# Designing a minibinder against a Sphingobacterium carbohydrate-binding domain-containing protein

The target was a carbohydrate-binding domain-containing protein from Sphingobacterium, possibly just one domain of it.

Target sequence: MNKLTILPILSNLSGKEDFYQLSALAENLEWNTLSYCNWSESYPYQPYVRFRIGYTEDAFLLQFDVEEEQMRGSYSEMNQNVWEDSCVEFFISFDEGKTYYNIEFNLIGTGLIGYGSADKSTRNRLSAEEIGSVRTFSMIERYGEKKHWSMIQLVPFAVLKLSNSDDLKGRKVHGNFYKCGDKLKNPHFLSWSKIDNPTPNFHLPQFFGELIFG

Starting minibinder: MKKKNYRVRLKITKIPTDDPDRHPYLVEREVEIDDGPEKEEKVEEINKEQVKKLIDELLENDD

Nothing here was tested at the bench: the structures and all effects on binding are computed predictions.

## Tyr6Leu

Against the target, the Tyr6Leu mutant was predicted to perform better than the starting design. Binder position 6, in the first strand, made a backbone-to-backbone hydrogen bond with target Gly144 as either residue. Further away, binder Lys52 came to rest against target Ser76, and the backbone of binder Asn61 bonded to target Arg142. The aromatic ring was evidently dispensable, but the local contacts don't explain the gain. This mutant became the parent, meaning the best design so far and the basis for the next replacement.

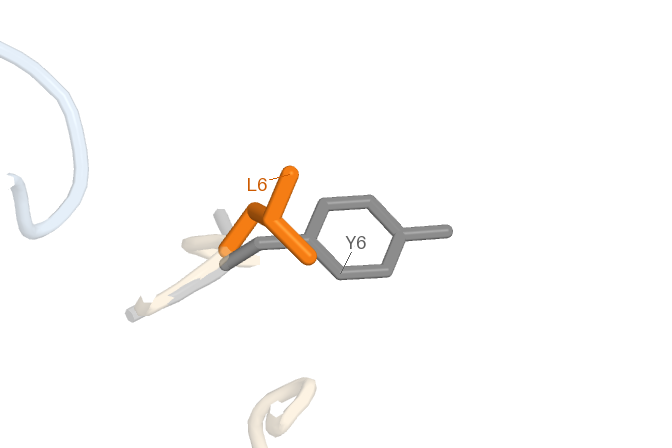
Tyr6Leu, with the old side chain gray and the new one orange; target residues, blue in these close-ups, are too distant to appear here. Here and below, any dashes link polar atoms that lie close in one sampled model; some don't hold up in repeat predictions, and the text doesn't count them.

## Asp62Tyr

Asp62Tyr gave essentially no change in predicted binding. In the binder's C-terminal tail, Asp62 had formed salt bridges with target Arg142 and Lys147. Tyrosine gave up both and lay against Arg142, while binder Leu59 picked up target Ile140. Acid suits this basic patch, but the new packing may have made up for its loss. The parent kept Asp62.

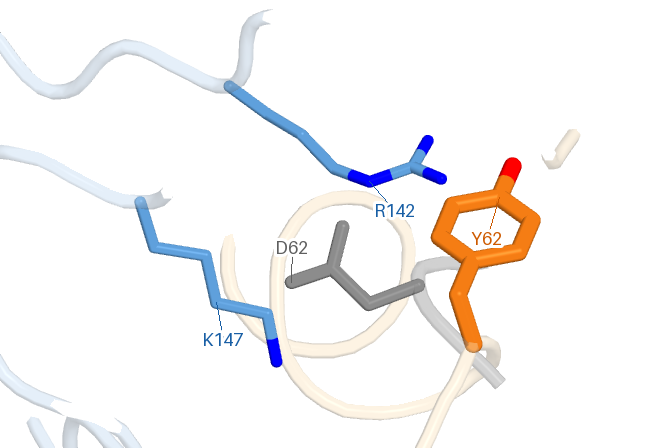
Asp62Tyr with target Arg142 and Lys147.

## Lys48Gln

The models suggested that Lys48Gln left affinity about where it was. Lys48, on the binder's helix, had touched target Ser76 and Glu77. Glutamine let go of Glu77 but stayed against Ser76 and hydrogen-bonded to it, and binder Tyr25 and Val51 gained contact with target Ile108. A positive charge therefore seemed unnecessary here, even beside a glutamate. The replacement was not carried forward.

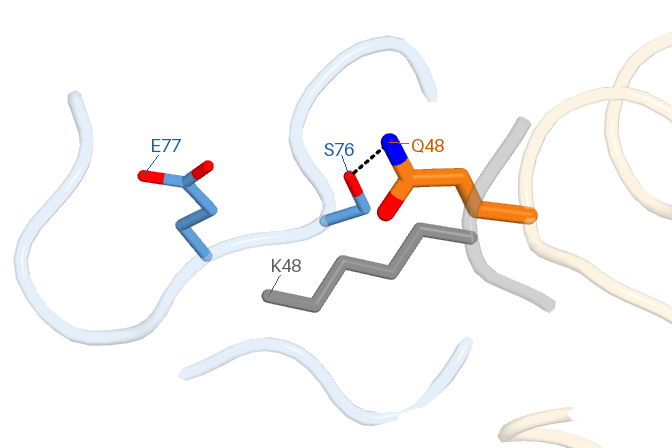
Lys48Gln with target Ser76 and Glu77.

## Lys48Ile/Leu59Ile

The Lys48Ile/Leu59Ile mutant was expected to bind more tightly than the parent. Both positions lie on the binder's helix. Ile48 kept the contact with target Ser76 and dropped Glu77. Leu59 had leaned on target Met71 and Arg72, whereas Ile59 sat against Ile140, with its backbone hydrogen-bonded to Arg142 and Lys147.

Binder Ile55 also reached target Ile140, Tyr25 met target Ile108, and Lys14 bonded to the backbone of target Ser76. Better hydrophobic burial around Ile140 plausibly outweighed the lost salt bridge between binder Arg7 and target Glu141. Neither replacement was tried alone, so the credit can't be divided. Both went into the new parent.

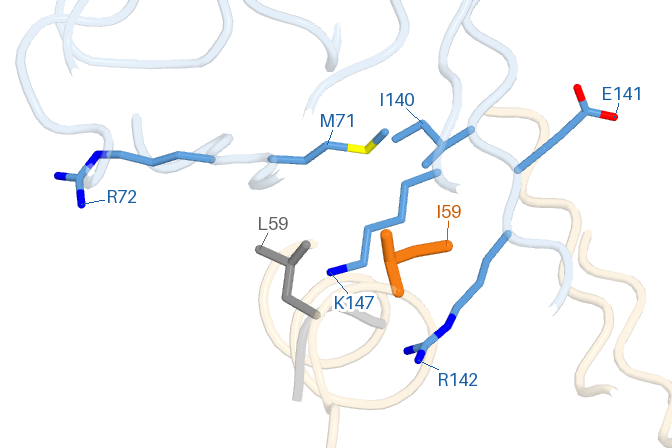
Leu59Ile with target Met71, Arg72, Ile140, Glu141, Arg142 and Lys147.

## Val51Phe

The Val51Phe mutant probably bound far less strongly, going by the prediction. Valine and phenylalanine both touched target Ile108 from the binder's helix, but the neighbors rearranged. Binder Ile55 moved from target Ile140 to Ile108, Tyr25 lost Ile108, and Lys52 lost target Ser74. The ring was likely too bulky for the helix to seat as before, and regaining the salt bridge from binder Arg7 to target Glu141 did not compensate. Val51 stayed.

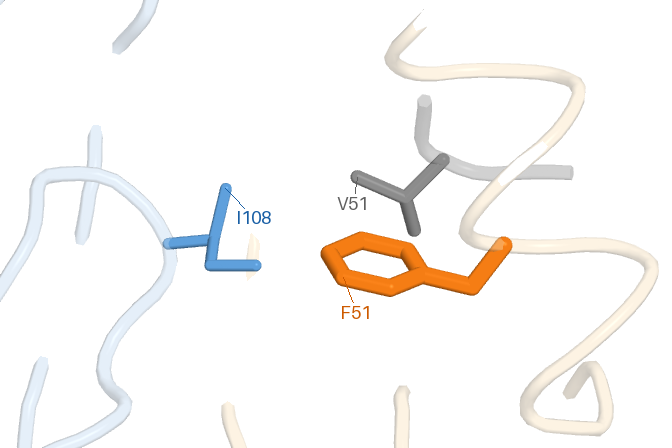
Val51Phe with target Ile108.

## Ile12Val

The thing to know about Ile12Val is that it greatly weakened the predicted interaction. In the binder's first strand, Ile12 had paired its backbone with target Ser138 and laid its side chain against Ile140. Val12 held no consistent contact, and the binder docked differently. Valine is perfectly comfortable in a strand, so the missing carbon may have been needed to complete the hydrophobic cluster around Ile140. The parent was unchanged.

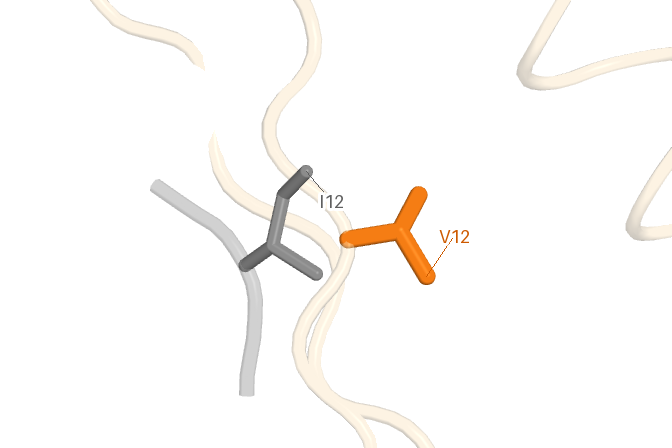
Ile12Val, with the old binder laid onto the new pose and no target residue near enough to draw.

## Val8Leu

Against the target, the Val8Leu mutant performed worse than the parent in the prediction. This binder strand position kept its backbone pairing with target Arg142. However, the backbone bonds from binder Leu6 to target Gly144 and from binder Ile59 to Arg142 disappeared, as did the salt bridge between binder Lys11 and target Asp18. Binder Arg7 regained target Glu141, but that was not enough. Leucine is larger and less strand-favoring than beta-branched valine, and may have disturbed the paired edge. It was dropped.

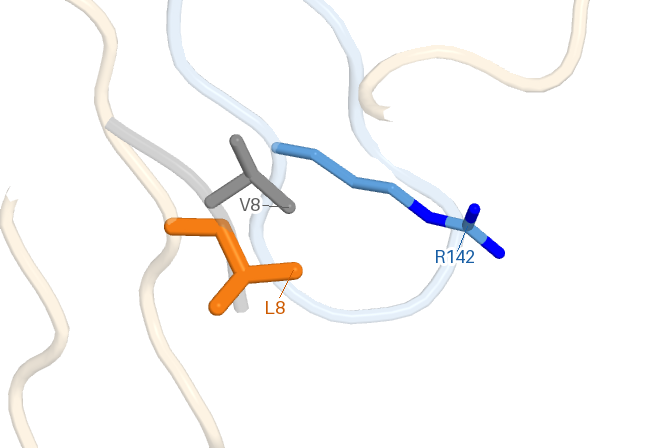
Val8Leu with target Arg142.

## Arg7His

Arg7His made a better predicted binder. In the parent, this strand residue lay against target Tyr143 and had no salt bridge to Glu141. Histidine kept the Tyr143 contact, and binder Lys4 gained one with target Glu145. A compact ring may suit the neighboring tyrosine better than a long, flexible arginine does, though so small a change in contacts leaves the reason uncertain. This mutant became the parent.

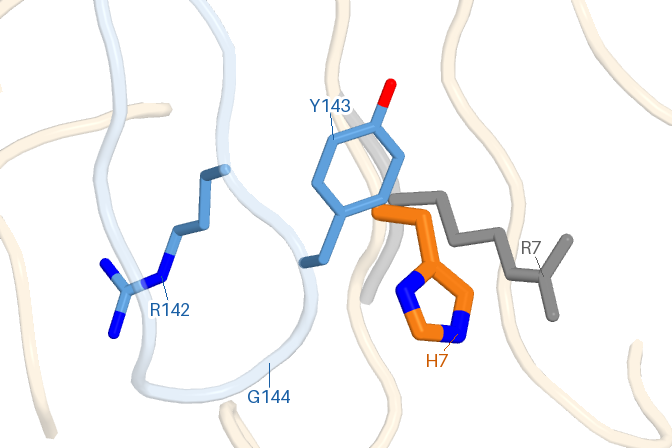
Arg7His with target Arg142, Tyr143 and Gly144.

## Ile12Val/Lys14Pro

It appeared from the models that Ile12Val/Lys14Pro left affinity much lower. Binder Ile12 had held target Ser138 and Ile140, and Lys14, further along the strand, had bonded to the backbone of target Ser76. Neither new residue kept a stable contact, and the binder took up another pose. Proline cannot donate a hydrogen bond, but Ile12Val alone had already displaced the earlier parent, so proline's share is unknown. Neither replacement was kept.

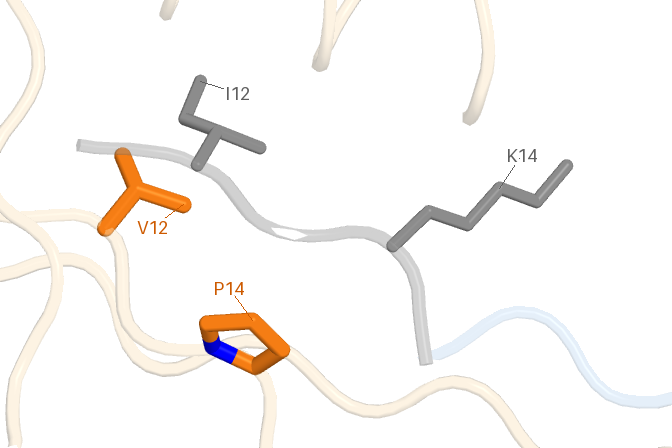
Ile12Val/Lys14Pro, with the old binder laid onto the new pose and no target residue close enough to show.

## Lys14Arg

One would have expected the Lys14Arg mutant, from its model, to bind far more weakly than the parent. Arginine preserved the bond to the backbone of target Ser76, added one to Thr110 and rested on Met78. Elsewhere, new hydrogen bonds formed, but binder Lys4 lost target Glu145, Arg9 lost its bond to target Tyr143, and the Ile59 backbone lost target Arg142. Fitting the larger guanidinium group may have strained the far end of the interface, although the contacts don't account well for so large a drop. Lys14 was retained.

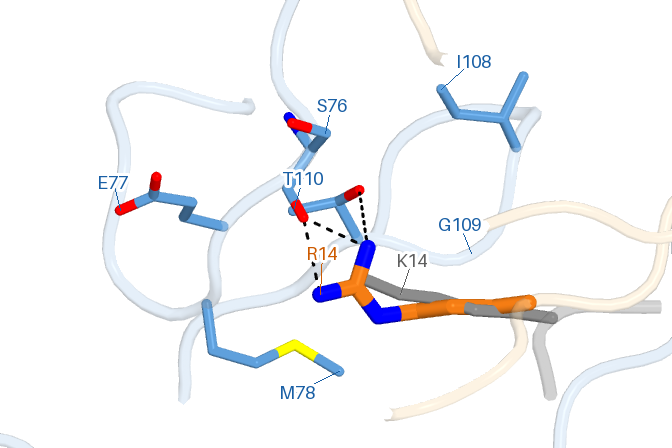
Lys14Arg with target Ser76, Glu77, Met78, Ile108, Gly109 and Thr110.

## Ile55Leu

The Ile55Leu mutant was predicted to bind much less strongly. Ile55 had reached from the binder's helix to target Ile140. Leucine only grazed target Gly73 and Ile108, in a different binding pose. The two side chains are isomers, so shape, and specifically the position of the branch, probably mattered more than hydrophobicity. The parent kept Ile55.

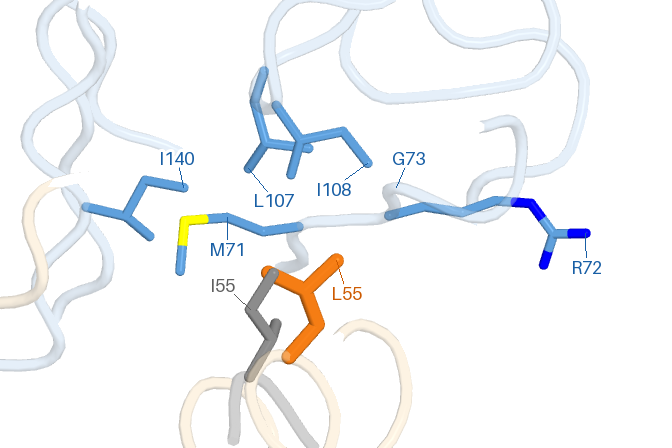
Ile55Leu with target Met71, Arg72, Gly73, Leu107, Ile108 and Ile140.

## Lys14Pro/Asn61Asp

The main point about Lys14Pro/Asn61Asp is that it sharply weakened the modelled interaction. The binder docked differently, and Pro14 had no lasting contact to replace lysine's bond to target Ser76. In the binder's tail, Asn61 had bonded through its backbone to target Arg142, whereas Asp61 formed a salt bridge with target Lys147. Proline is the natural suspect because it disrupts strands, but neither replacement was tested alone. Both were discarded.

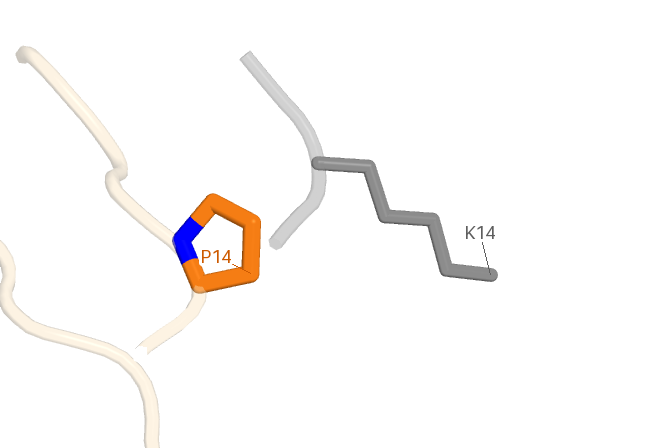
Lys14Pro, with the old binder laid onto the new pose and no target residue within drawing range.

## Asp34Ile

Against the target, the Asp34Ile mutant was computed to perform far worse than the parent. This binder loop position had no persistent target contact with either residue, yet the pose shifted. Binder Leu10, Ile12 and Thr13 gained packing, while Lys3, Lys4 and Leu6 lost their hold on target Arg142, Glu145 and Gly144, respectively. The effect was presumably indirect: aspartate often stabilizes turns, and isoleucine may have reshaped the loop and disturbed the nearby N-terminus. Asp34 stayed.

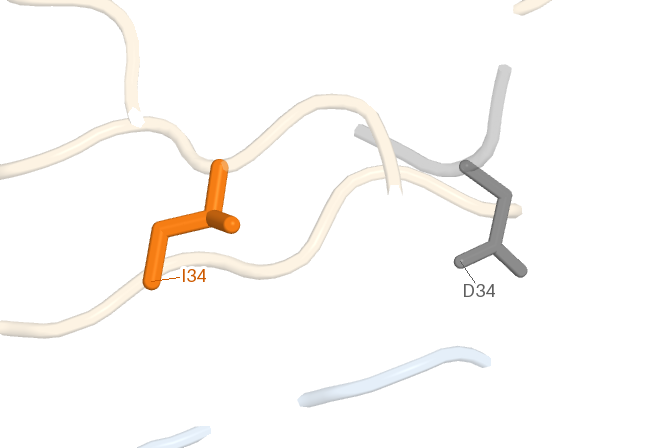
Asp34Ile, with the old binder laid onto the new pose and no target residue near enough to appear.

## Val8Leu, revisited

Val8Leu, this time in the parent carrying His7, made a far worse predicted binder. The backbone pairing with target Arg142, which had survived the earlier attempt, was lost. The binder adopted another pose, in which Leu8 only brushed target Met78. Leucine was thus unfavorable in both backgrounds, with a penalty that seemed to depend on its neighbor. It was again left out.

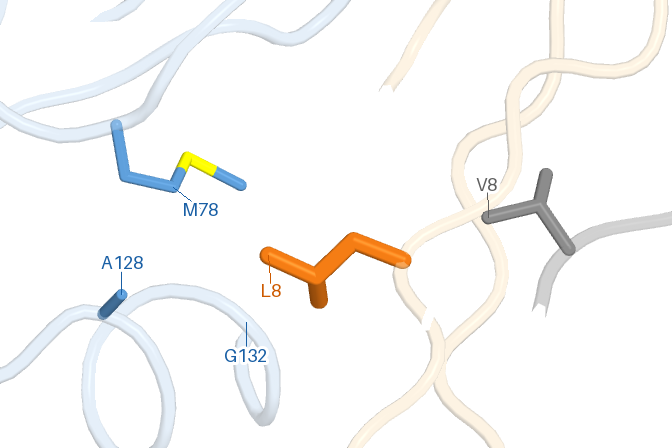
Val8Leu with target Met78, Ala128 and Gly132, the old binder laid onto the new pose.

## Val8Asp

The prediction was that Val8Asp left affinity far lower. Binder position 8 again lost its pairing with target Arg142, and in the resulting pose aspartate made only glancing contact with target Ser76. Although an acid might look attractive opposite arginine, the original interaction ran between backbones. Like leucine, aspartate lacks beta branching and probably supported the strand less well than valine. Val8 was kept.

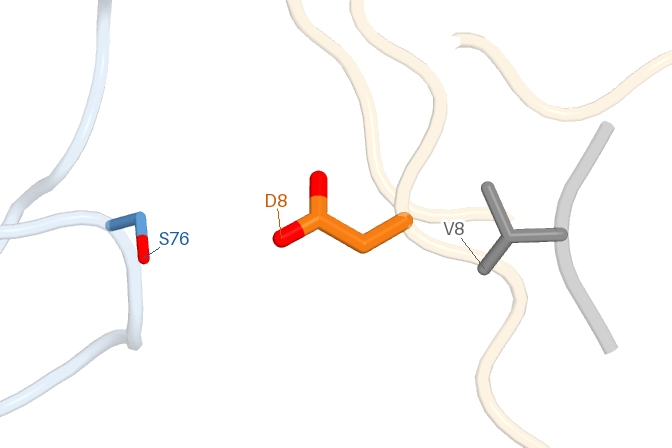
Val8Asp with target Ser76, the old binder laid onto the new pose.

## What this target wants from a binder

The best design carried Tyr6Leu/Arg7His/Lys48Ile/Leu59Ile. It was predicted to bind far better than the starting design, with a confidently modelled interface.

Final sequence: MKKKNLHVRLKITKIPTDDPDRHPYLVEREVEIDDGPEKEEKVEEINIEQVKKLIDELIENDD

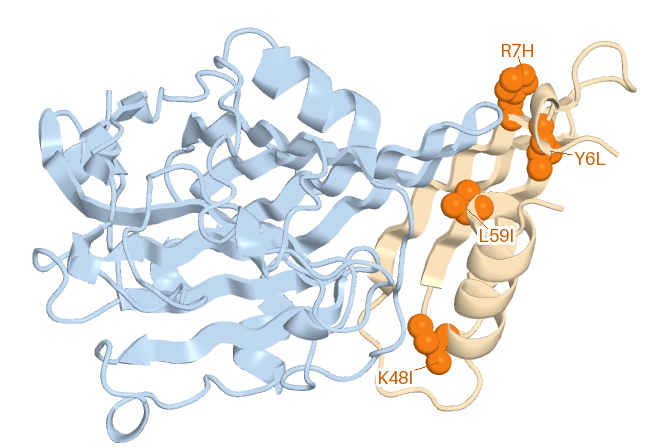
The final complex, with the target pale blue, the binder pale orange and the side chains that differ from the start as orange spheres.

The predictions favored a binder strand running along the target's own, with binder Leu6, Val8, Leu10 and Ile12 pairing through their backbones with target Gly144, Arg142, Ile140 and Ser138. Position 8 did best with small, beta-branched valine. Between these residues, binder His7 lay against target Tyr143, while Arg9 and Lys11 supplied positive charges for target Glu141 and Asp18.

They also favored closely fitted aliphatic side chains: isoleucines at binder positions 12, 55 and 59 around target Ile140, and a compact valine at 51. Binder position 14 preferred lysine, which bonded to the backbone of target Ser76. Position 48 needed no charge, and the acidic tail complemented target Arg142 and Lys147, although Asp62 was replaceable.

On these predictions, the things to avoid are bulk at binder position 51, leucine or aspartate at 8, isoleucine in the loop at 34, and possibly proline at 14. Even the conservative-looking Ile12Val, Ile55Leu and Lys14Arg carried large predicted costs, so exact shape appeared to count for more than chemical similarity or extra contacts.